Student: What is the target, and where does the nanobody sit on it?

Tutor: It is a bacterial protein of the HIT (histidine triad) family. The site centres on a helix and the loop after it, near the start of the chain.

Student: Here is the target sequence: MASIFSRIIAGEIPSYKIYEDELVYAFLDIHPLTPGHTLLIPKIEEPYFANLPQNYASALMLTAQKLAQALDRATGCKRTQLMIAGRDVPHTHLHLIPSNSMHDLRKEETLNLTPEEMKEIQSQILSFL

And here is the starting nanobody, numbered sequentially along its chain: QVQLQESGGGLVQAGGSLRLSCAASGSIYKDYVMGWYRQAPGKEREFVATIMDPSLTNYADSVKGRFTISRDNAKNTVYLQMNSLKPEDTAVYYCAVFPLFGLRFDDENLYWGQGTQVTVSS

Here is the predicted structure of the unmutated complex.
Amino acid sequence: MASIFSRIIAGEIPSYKIYEDELVYAFLDIHPLTPGHTLLIPKIEEPYFANLPQNYASALMLTAQKLAQALDRATGCKRTQLMIAGRDVPHTHLHLIPSNSMHDLRKEETLNLTPEEMKEIQSQILSFL
Amino acid sequence: QVQLQESGGGLVQAGGSLRLSCAASGSIYKDYVMGWYRQAPGKEREFVATIMDPSLTNYADSVKGRFTISRDNAKNTVYLQMNSLKPEDTAVYYCAVFPLFGLRFDDENLYWGQGTQVTVSS
């Protein structure tokens, strides 16, 4: 059965898309730790980053670099921080979290942004890509 | 636990319209996607339409322009307005609920209804 992320890539589940190419897909987390919290995923259902084919792993990191620059500019954060946890969905996903401190990565509370706020953040990020 | 109750299926002539409804009850997560899938005899279940909010919807190419998905959050109900129906639309239509959480996507709690038959005669 396809993962929820594969359904997002296929356009079955809606997303606030940020970036897409042949190997990767990026979209906003709807329960973000900070404004602009982005998920970047490979277009292959591999649960564990260490098992990714090299071309997917390379595409993830190069795209993450580009997205982090856009996120920094769009949000005004000190820097975008990266995390791969991968335990909740059996599909590798890289978190890009616009951050002003290490505390932002440790929060247990997520933001409740309106659809309008999400679309505004999406538009700002896209303008810097 | 989420329970899904579909209604509105039936027999209709080609070119006609039907409106499907699906009410969700039970322990419903705060943020979730509702949608419709369908399965014709001898085929795999296929995507039809999904909605997160009125401004964030997706449709299969085969139904764009003919089908409209909407939801009533007060009733936890999703609707599928099906216009200009074709015999190819004949299938069992399934309601689906996909709970979505940021760092905690929970694929194991995807919920499906029992389905409602739609038959479009030539």
């Amino acid at each position: 059965m396809a993962s929820i992320f594969s359904r997002i890539i296929a356009g079955e589940i809606p997303s606030y898309k940020i970036y897409e190419d042949e190997l990767v897909y990026a979209f906003l987390d709807i329960h973000p730790l900070t404004p602009g919290h982005t998920l970047l995923i490979p277009k292959i259902e591999e649960p564990y980053f260490a098992n990714l084919p090299q071309n997917y792993a390379s595409a993830l990191m190069l795209t993450a670099q580009k997205l982090a620059q856009a996120l920094d500019r769009a949000t005004g954060c000190k820097r975008t921080q990266l995390m791969i946890a991968g335990r909740d969905v059996p599909h590798t996903h890289l978190h890009l979290i616009p951050s002003n401190s290490m505390h932002d990565l440790r929060k247990e509370e997520t933001l409740n942004l309106t659809p309008e706020e999400m679309k505004e953040i999406q538009s700002q990020i896209l303008s810097f890509l | 636990q989420v329970q899904l109750q579909e209604s509105g299926g039936g027999l209709v002539q080609a070119g006609g319209s039907l409106r499907l409804s699906c009410a969700a009850s039970g322990s419903i997560y705060k943020d979730y996607v509702m949608g419709w899938y369908r399965q014709a005899p001898g085929k795999e279940r296929e995507f039809v339409a999904t909605i997160m909010d009125p401004s964030l919807t997706n449709y299969a190419d085969s139904v764009k322009g003919r089908f409209t998905i909407s939801r009533d959050n007060a009733k936890n109900t999703v609707y599928l307005q099906m216009n200009s129906l074709k015999p190819e639309d004949t299938a069992v239509y399934y309601c689906a609920v996909f709970p979505l959480f940021g760092l905690r996507f929970d694929d194991e709690n995807l919920y499906w209804g029992q389905g409602t038959q739609v038959t479009v005669s030539s």

What holds them together?

Tutor: All structures and binding effects here come from a prediction model, not from laboratory tests. The nanobody's CDR2 lies along the target loop from Gly11 to Tyr16, its framework Tyr37 hydrogen-bonds to target Arg7 and Glu12, and its CDR3 covers target Ile4, Ile13 and Ile30. Each step alters the parent, meaning the best nanobody so far, and is compared with it.

Student: What happens with serine 55 to lysine plus leucine 103 to isoleucine?

Tutor: Predicted affinity is lower, so the parent stays. Ser55 in CDR2 hydrogen-bonds to target Lys119, and Leu103 in CDR3 rests against target Leu33, His37 and His95. The variant cannot be placed reliably. Two lysines might repel, but either replacement could be responsible.

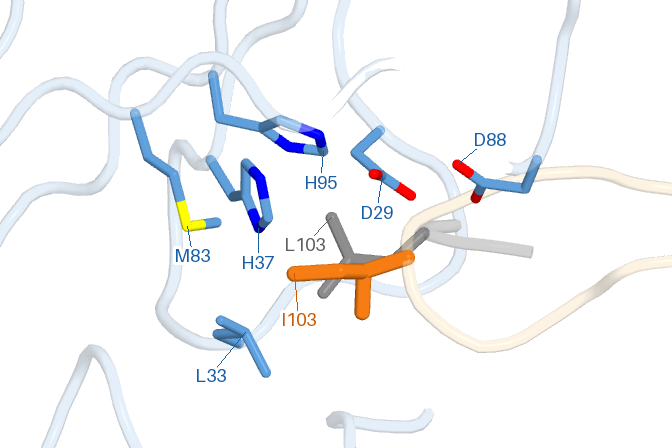
Leucine 103 to isoleucine near target Leu33, His37 and His95, with the old side chain gray, the new one orange and target residues blue. Each close-up shows one of several predicted models, with close polar atoms joined by dashes; a bond that most other predictions lack is treated as absent in the text.

Student: And asparagine 58 to serine with leucine 103 to arginine?

Tutor: This is a better predicted binder and becomes the parent. In CDR2, Ser58 keeps the asparagine's hydrogen bond to the target Gly11 backbone but gives up its packing against Gly11 and Pro14. Arg103 retains target Leu33 and leaves the histidines. These losses don't explain the gain, and neither replacement can take sole credit.

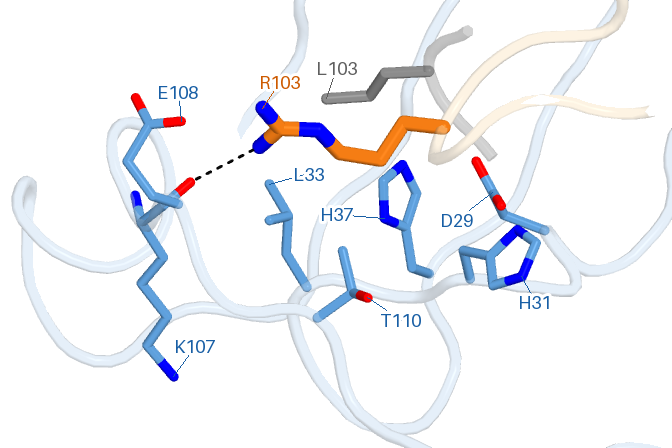
Leucine 103 to arginine, with target Asp29, Leu33 and His37.

Student: What about aspartate 53 to tyrosine and leucine 56 to isoleucine?

Tutor: The pair makes a poorer predicted binder and is dropped. In CDR2, Leu56 spans target Pro14, Ser15 and Tyr16, whereas Ile56 reaches only Pro14, perhaps because it branches nearer the backbone. Tyr53 loses the aspartate's contact with target Pro115. The nanobody's Pro54 takes that over and its Phe101 meets target Ile30, evidently without compensating.

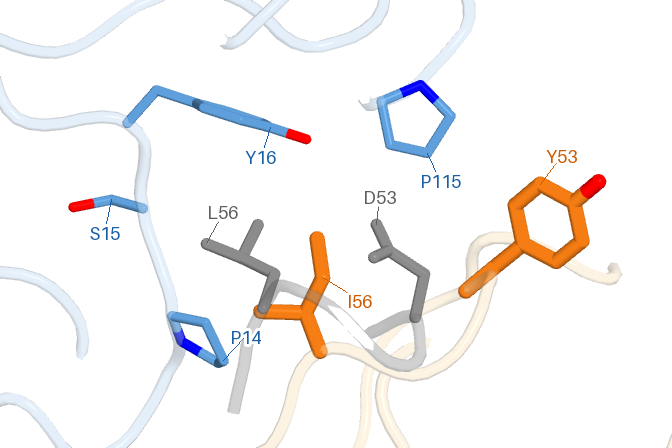
Leucine 56 to isoleucine and aspartate 53 to tyrosine, with target Pro14, Ser15, Tyr16 and Pro115.

Student: Does glutamate 108 to proline matter?

Tutor: Predicted affinity is about the same, so the parent stands. This CDR3 glutamate only grazes target Pro90, and proline makes no lasting contact. The nanobody's Arg103 also slips off target Leu33, suggesting that neither contact is essential.

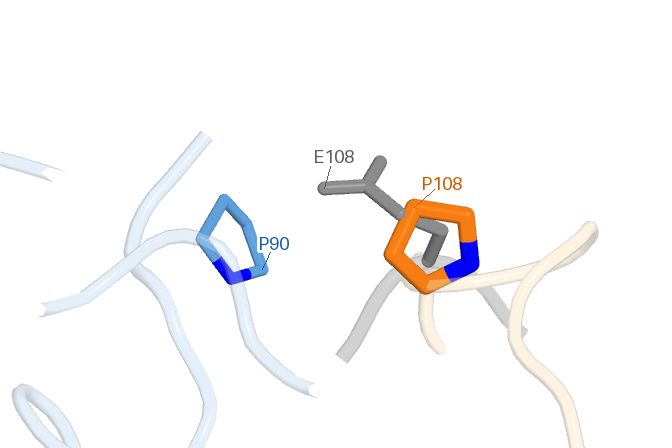
Glutamate 108 to proline, with target Pro90.

Student: How about threonine 57 to proline with asparagine 109 to threonine?

Tutor: The result is a poorer predicted binder, and it is discarded. Thr57 in CDR2 just brushes target Pro14, and Asn109 in CDR3 has no stable partner, yet the variant's position becomes uncertain. Proline restricts the backbone and removes its amide hydrogen, which might disturb the neighbouring Leu56 and Ser58.

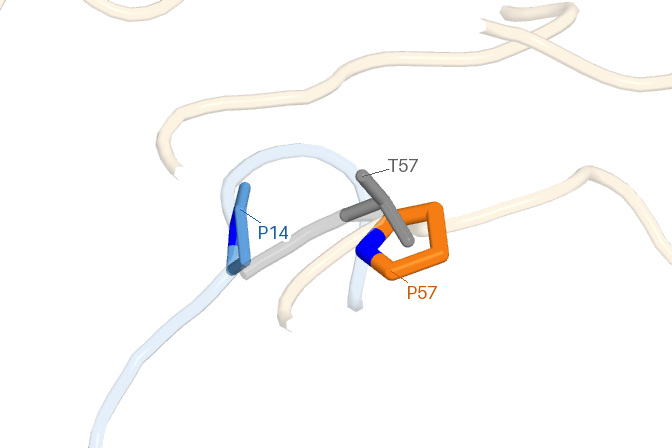
Threonine 57 to proline, with target Pro14.

Student: What comes of aspartate 106 to leucine and leucine 110 to aspartate, both in CDR3?

Tutor: Predicted affinity hardly moves, and neither is kept. Asp110 forms a salt bridge with target Arg7, which the leucine only skims. Position 106, previously free, now lies against target Asp88, and the nanobody's Phe101 gains target Ile30 and Leu39. However, its Tyr37 loses the bond to Arg7 and its Asp53 leaves target Pro115, so gains and losses may cancel.

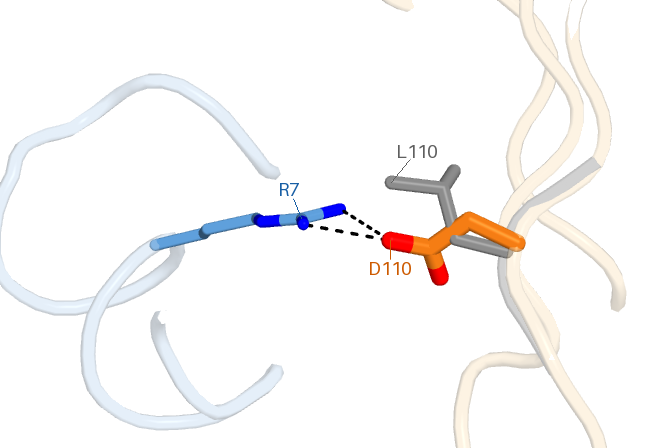
Leucine 110 to aspartate, with target Arg7.

Student: And proline 54 to serine?

Tutor: It is an equivalent predicted binder, so the proline stays. In CDR2, Ser54 gains a contact with target Pro115 as its neighbour Asp53 loses one, and Ser58 settles against target Pro14. It looks mostly like a handover.

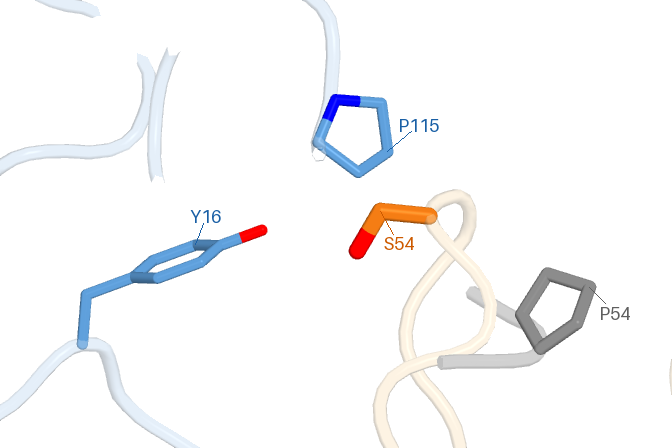
Proline 54 to serine, with target Tyr16 and Pro115, the old binder overlaid on the new pose.

Student: What does lysine 30 to serine do in CDR1?

Tutor: It leaves predicted affinity much as it is, and isn't adopted. The lysine hydrogen-bonds to target Asn112 in the starting design but scarcely reaches it in this parent, so serine has little to lose. The nanobody's Phe101 gains target Phe27, Ile30 and Leu39, while its Tyr37 stops packing against target Glu12.

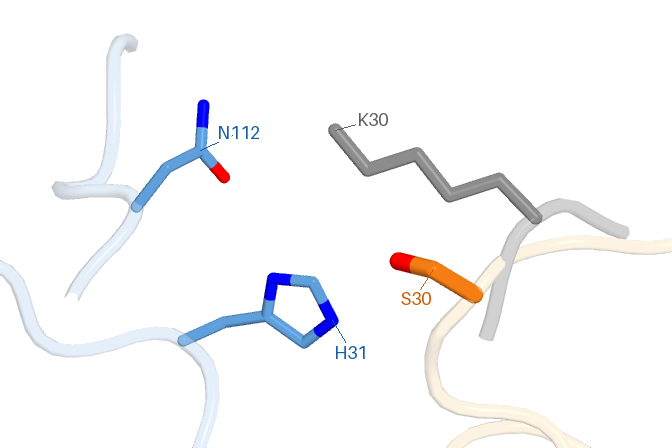
Lysine 30 to serine, with target His31 and Asn112.

Student: What about glycine 102 to aspartate with arginine 104 to lysine?

Tutor: Predicted affinity stays level, and the parent is retained. In CDR3, Gly102 grazes target His31, and aspartate adds only a faint touch on target Asp88. Neither positive side chain at 104 holds the target, so the interface changes little.

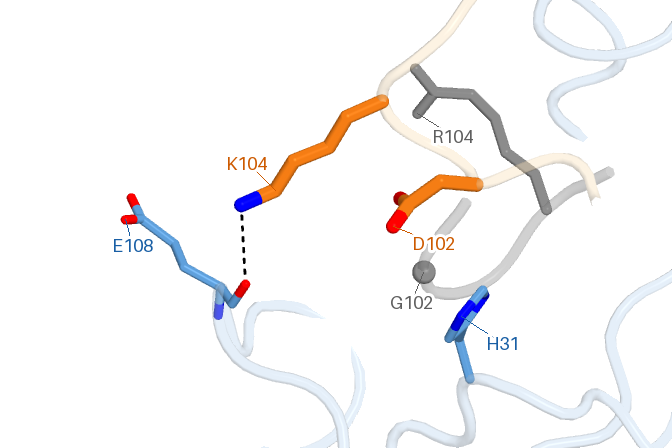
Arginine 104 to lysine and glycine 102 to aspartate, with target His31 and Glu108, the old binder overlaid on the new pose.

Student: And aspartate 31 to serine with arginine 104 to leucine?

Tutor: This is a comparable predicted binder and isn't carried forward. The CDR1 aspartate's hydrogen bond and packing with target His31 disappear, and the nanobody's Thr50 stops packing against target Glu12. In exchange, Leu104 finds hydrophobic target Met83, and the nanobody's Glu108 meets target Ile4. That may be an even trade.

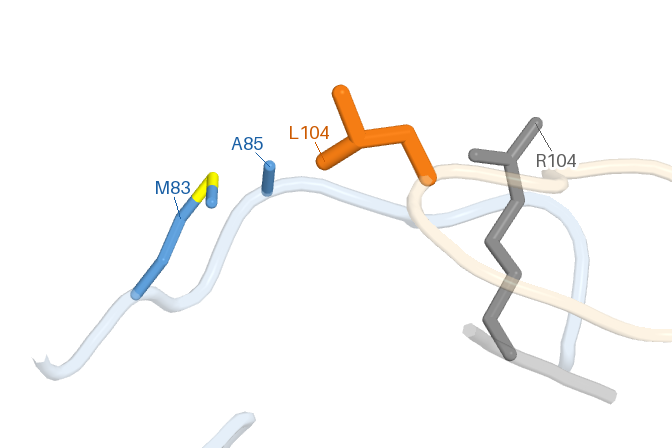
Arginine 104 to leucine, with target Met83 and Ala85, the old binder overlaid on the new pose.

Student: How do serine 58 to threonine and aspartate 107 to serine fare?

Tutor: Predicted affinity is essentially unchanged, so both are left out. Thr58 preserves the hydrogen bond to target Gly11 and, with its extra methyl group, fits against the loop from Gly11 to Pro14. Ser107 in CDR3 skims target Asp88, where the aspartate has no firm contact. The added packing brings no evident benefit.

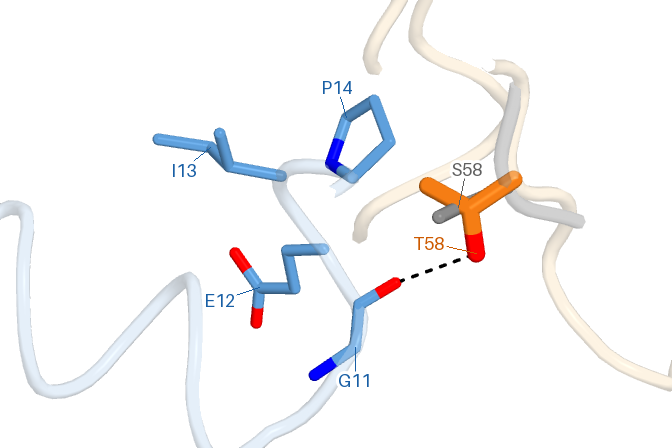
Serine 58 to threonine, with target Gly11, Glu12, Ile13 and Pro14.

Student: What about aspartate 53 to methionine and leucine 56 to tyrosine?

Tutor: Predicted affinity is far lower, and the parent stays. Asp53 normally meets target Pro115, and Leu56 the stretch from Pro14 to Tyr16, but the variant has no dependable placement. Tyrosine may be too bulky there. Like the isoleucine, though, it arrives alongside a replacement at 53, so blame can't be assigned.

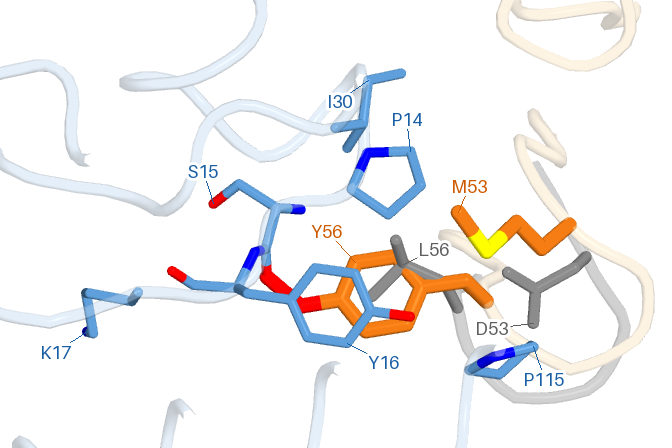
Leucine 56 to tyrosine and aspartate 53 to methionine, with target Pro14, Ser15, Tyr16 and Pro115.

Student: And serine 58 to tryptophan?

Tutor: That gives a far poorer predicted binder, which is set aside. The prediction no longer settles on a pose. Asparagine, serine and threonine all bond to the target Gly11 backbone from here, so the large ring probably cannot fit that close to the loop.

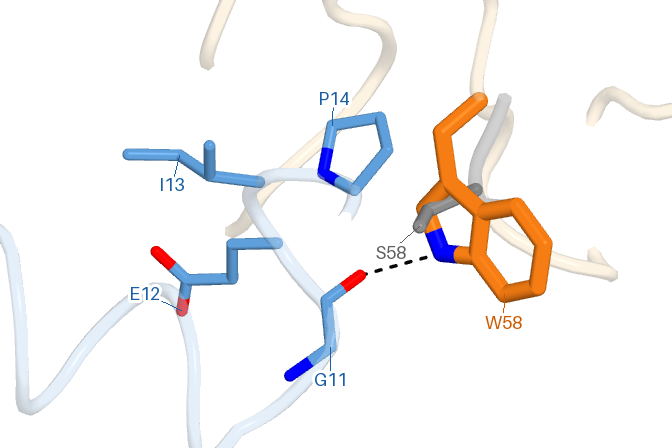
Serine 58 to tryptophan, with target Gly11, Glu12, Ile13 and Pro14.

Student: What happens with phenylalanine 98 to isoleucine and phenylalanine 105 to glycine?

Tutor: Predicted affinity is higher, making this the new parent. In CDR3, Ile98 keeps the ring's contact with target Ile13 but not Arg7, and Leu100 now reaches Ile13 too. Neither residue at 105 holds the target. The nanobody's Tyr37 loses its bond to Arg7, and it and Thr50 stop packing against target Glu12. Shedding bulk may let CDR3 settle around Ile13, but the contacts explain little, and the two effects are inseparable.

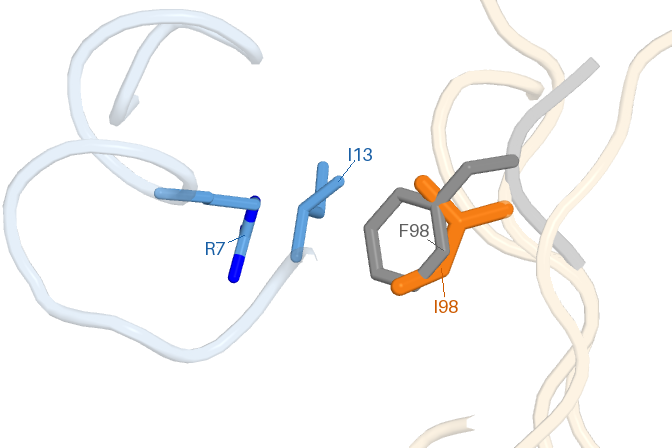
Phenylalanine 98 to isoleucine, with target Arg7 and Ile13.

Student: What about leucine 110 to aspartate by itself?

Tutor: It yields a better predicted binder and becomes the parent. Leucine merely leans on target Arg7, whereas aspartate pairs with its positive charge in a salt bridge. The nanobody's Tyr37 regains its bond to Arg7 and its packing against target Glu12, and Ile98 now meets Arg7 too. The earlier neutral result involves another parent and an accompanying Leu106, so context seems to matter.

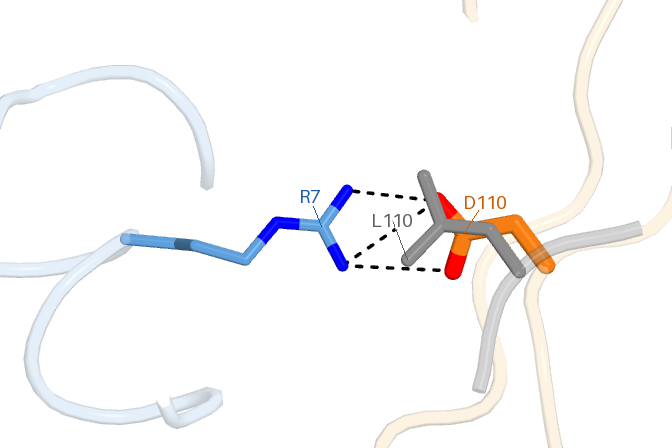
Leucine 110 to aspartate, with target Arg7.

Student: And aspartate 106 to leucine alone?

Tutor: Predicted affinity is about the same, and aspartate remains. Neither side chain engages the target consistently, which may be why removing the charge matters little.

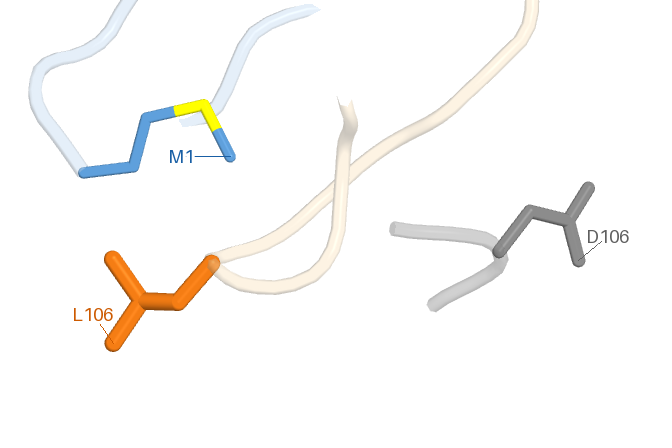
Aspartate 106 to leucine, with target Met1, the old binder overlaid on the new pose.

Student: What if tyrosine 29 to asparagine accompanies aspartate 106 to leucine?

Tutor: The variant is a similar predicted binder and isn't kept. Position 29 in CDR1 has no lasting contact either way, and Leu106 only brushes target Asp88.

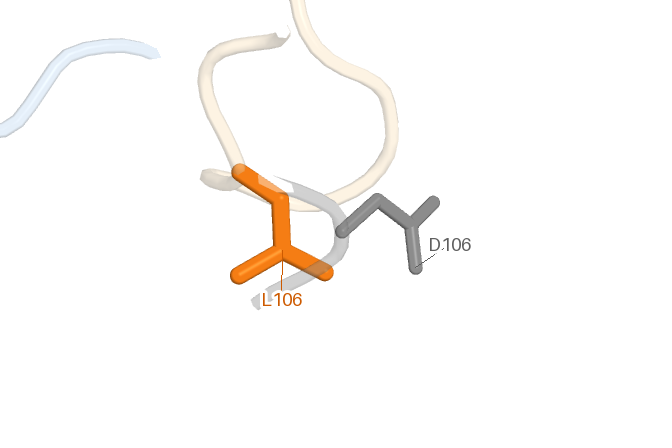
Aspartate 106 to leucine, the old binder overlaid on the new pose, with no target residue near enough to draw.

Student: And aspartate 106 to leucine with asparagine 109 to threonine?

Tutor: Predicted affinity holds steady, as does the parent. Neither position grips the target before or after. Tolerance of Thr109 here points toward Pro57 as the earlier problem, although the parents differ.

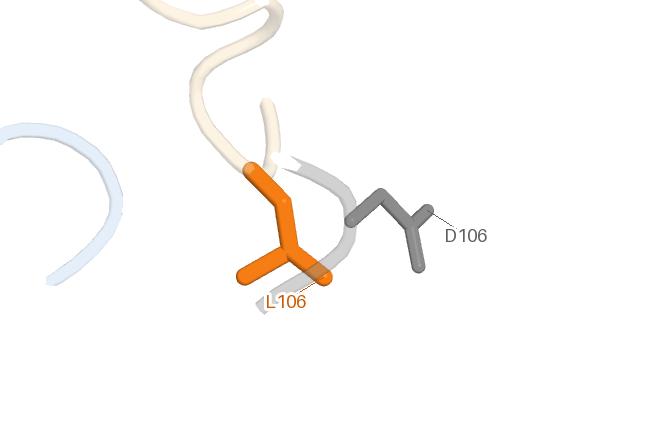
Aspartate 106 to leucine, the old binder overlaid on the new pose, with no target residue in range.

Student: Which design is best overall?

Tutor: The one combining Ser58, Ile98, Arg103, Gly105 and Asp110. It is a far better predicted binder than the starting nanobody, and its interface is modelled with confidence.

Its sequence is: QVQLQESGGGLVQAGGSLRLSCAASGSIYKDYVMGWYRQAPGKEREFVATIMDPSLTSYADSVKGRFTISRDNAKNTVYLQMNSLKPEDTAVYYCAVIPLFGRRGDDENDYWGQGTQVTVSS

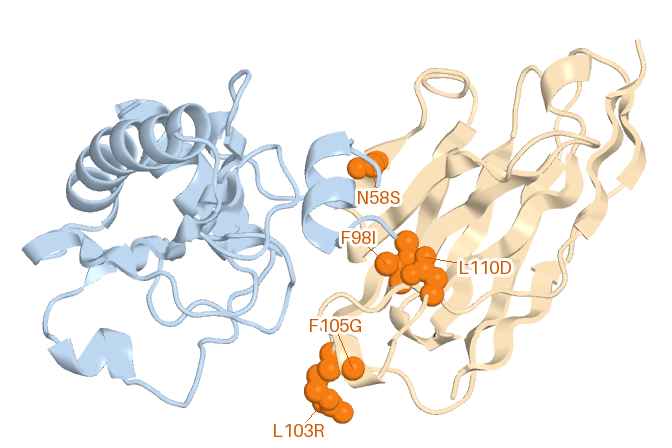
The whole final complex, with the target pale blue, the nanobody pale orange and side chains differing from the start as orange spheres.

Student: So what does this target want from a binder?

Tutor: The predictions favor a negative charge at nanobody position 110, facing target Arg7, with Tyr37 hydrogen-bonding to Arg7 and Glu12. The nanobody's Phe47 and Thr50 also hold Glu12. Position 58 suits a small polar side chain that bonds to the target Gly11 backbone.

Hydrophobic side chains supply much of the rest: Leu56 along target Pro14 to Tyr16, Val33 against Pro14, Met52 against Ile30, Ile98 against Arg7, and Leu100 against Ile4 and Ile13. At the edges, the nanobody's Asp31, Asp53 and Ser55 meet target His31, Pro115 and Lys119. Arg103 and Gly105 arrive in favorable pairs but have no steady final contacts, so their contribution is uncertain.

The predictions argue against tryptophan at 58, against replacing Asp53 and Leu56 together, and, less certainly, against proline at 57 or lysine at 55. The replacements tried at 29, 30, 54, 102, 104 and 106 to 109 offer no predicted gain.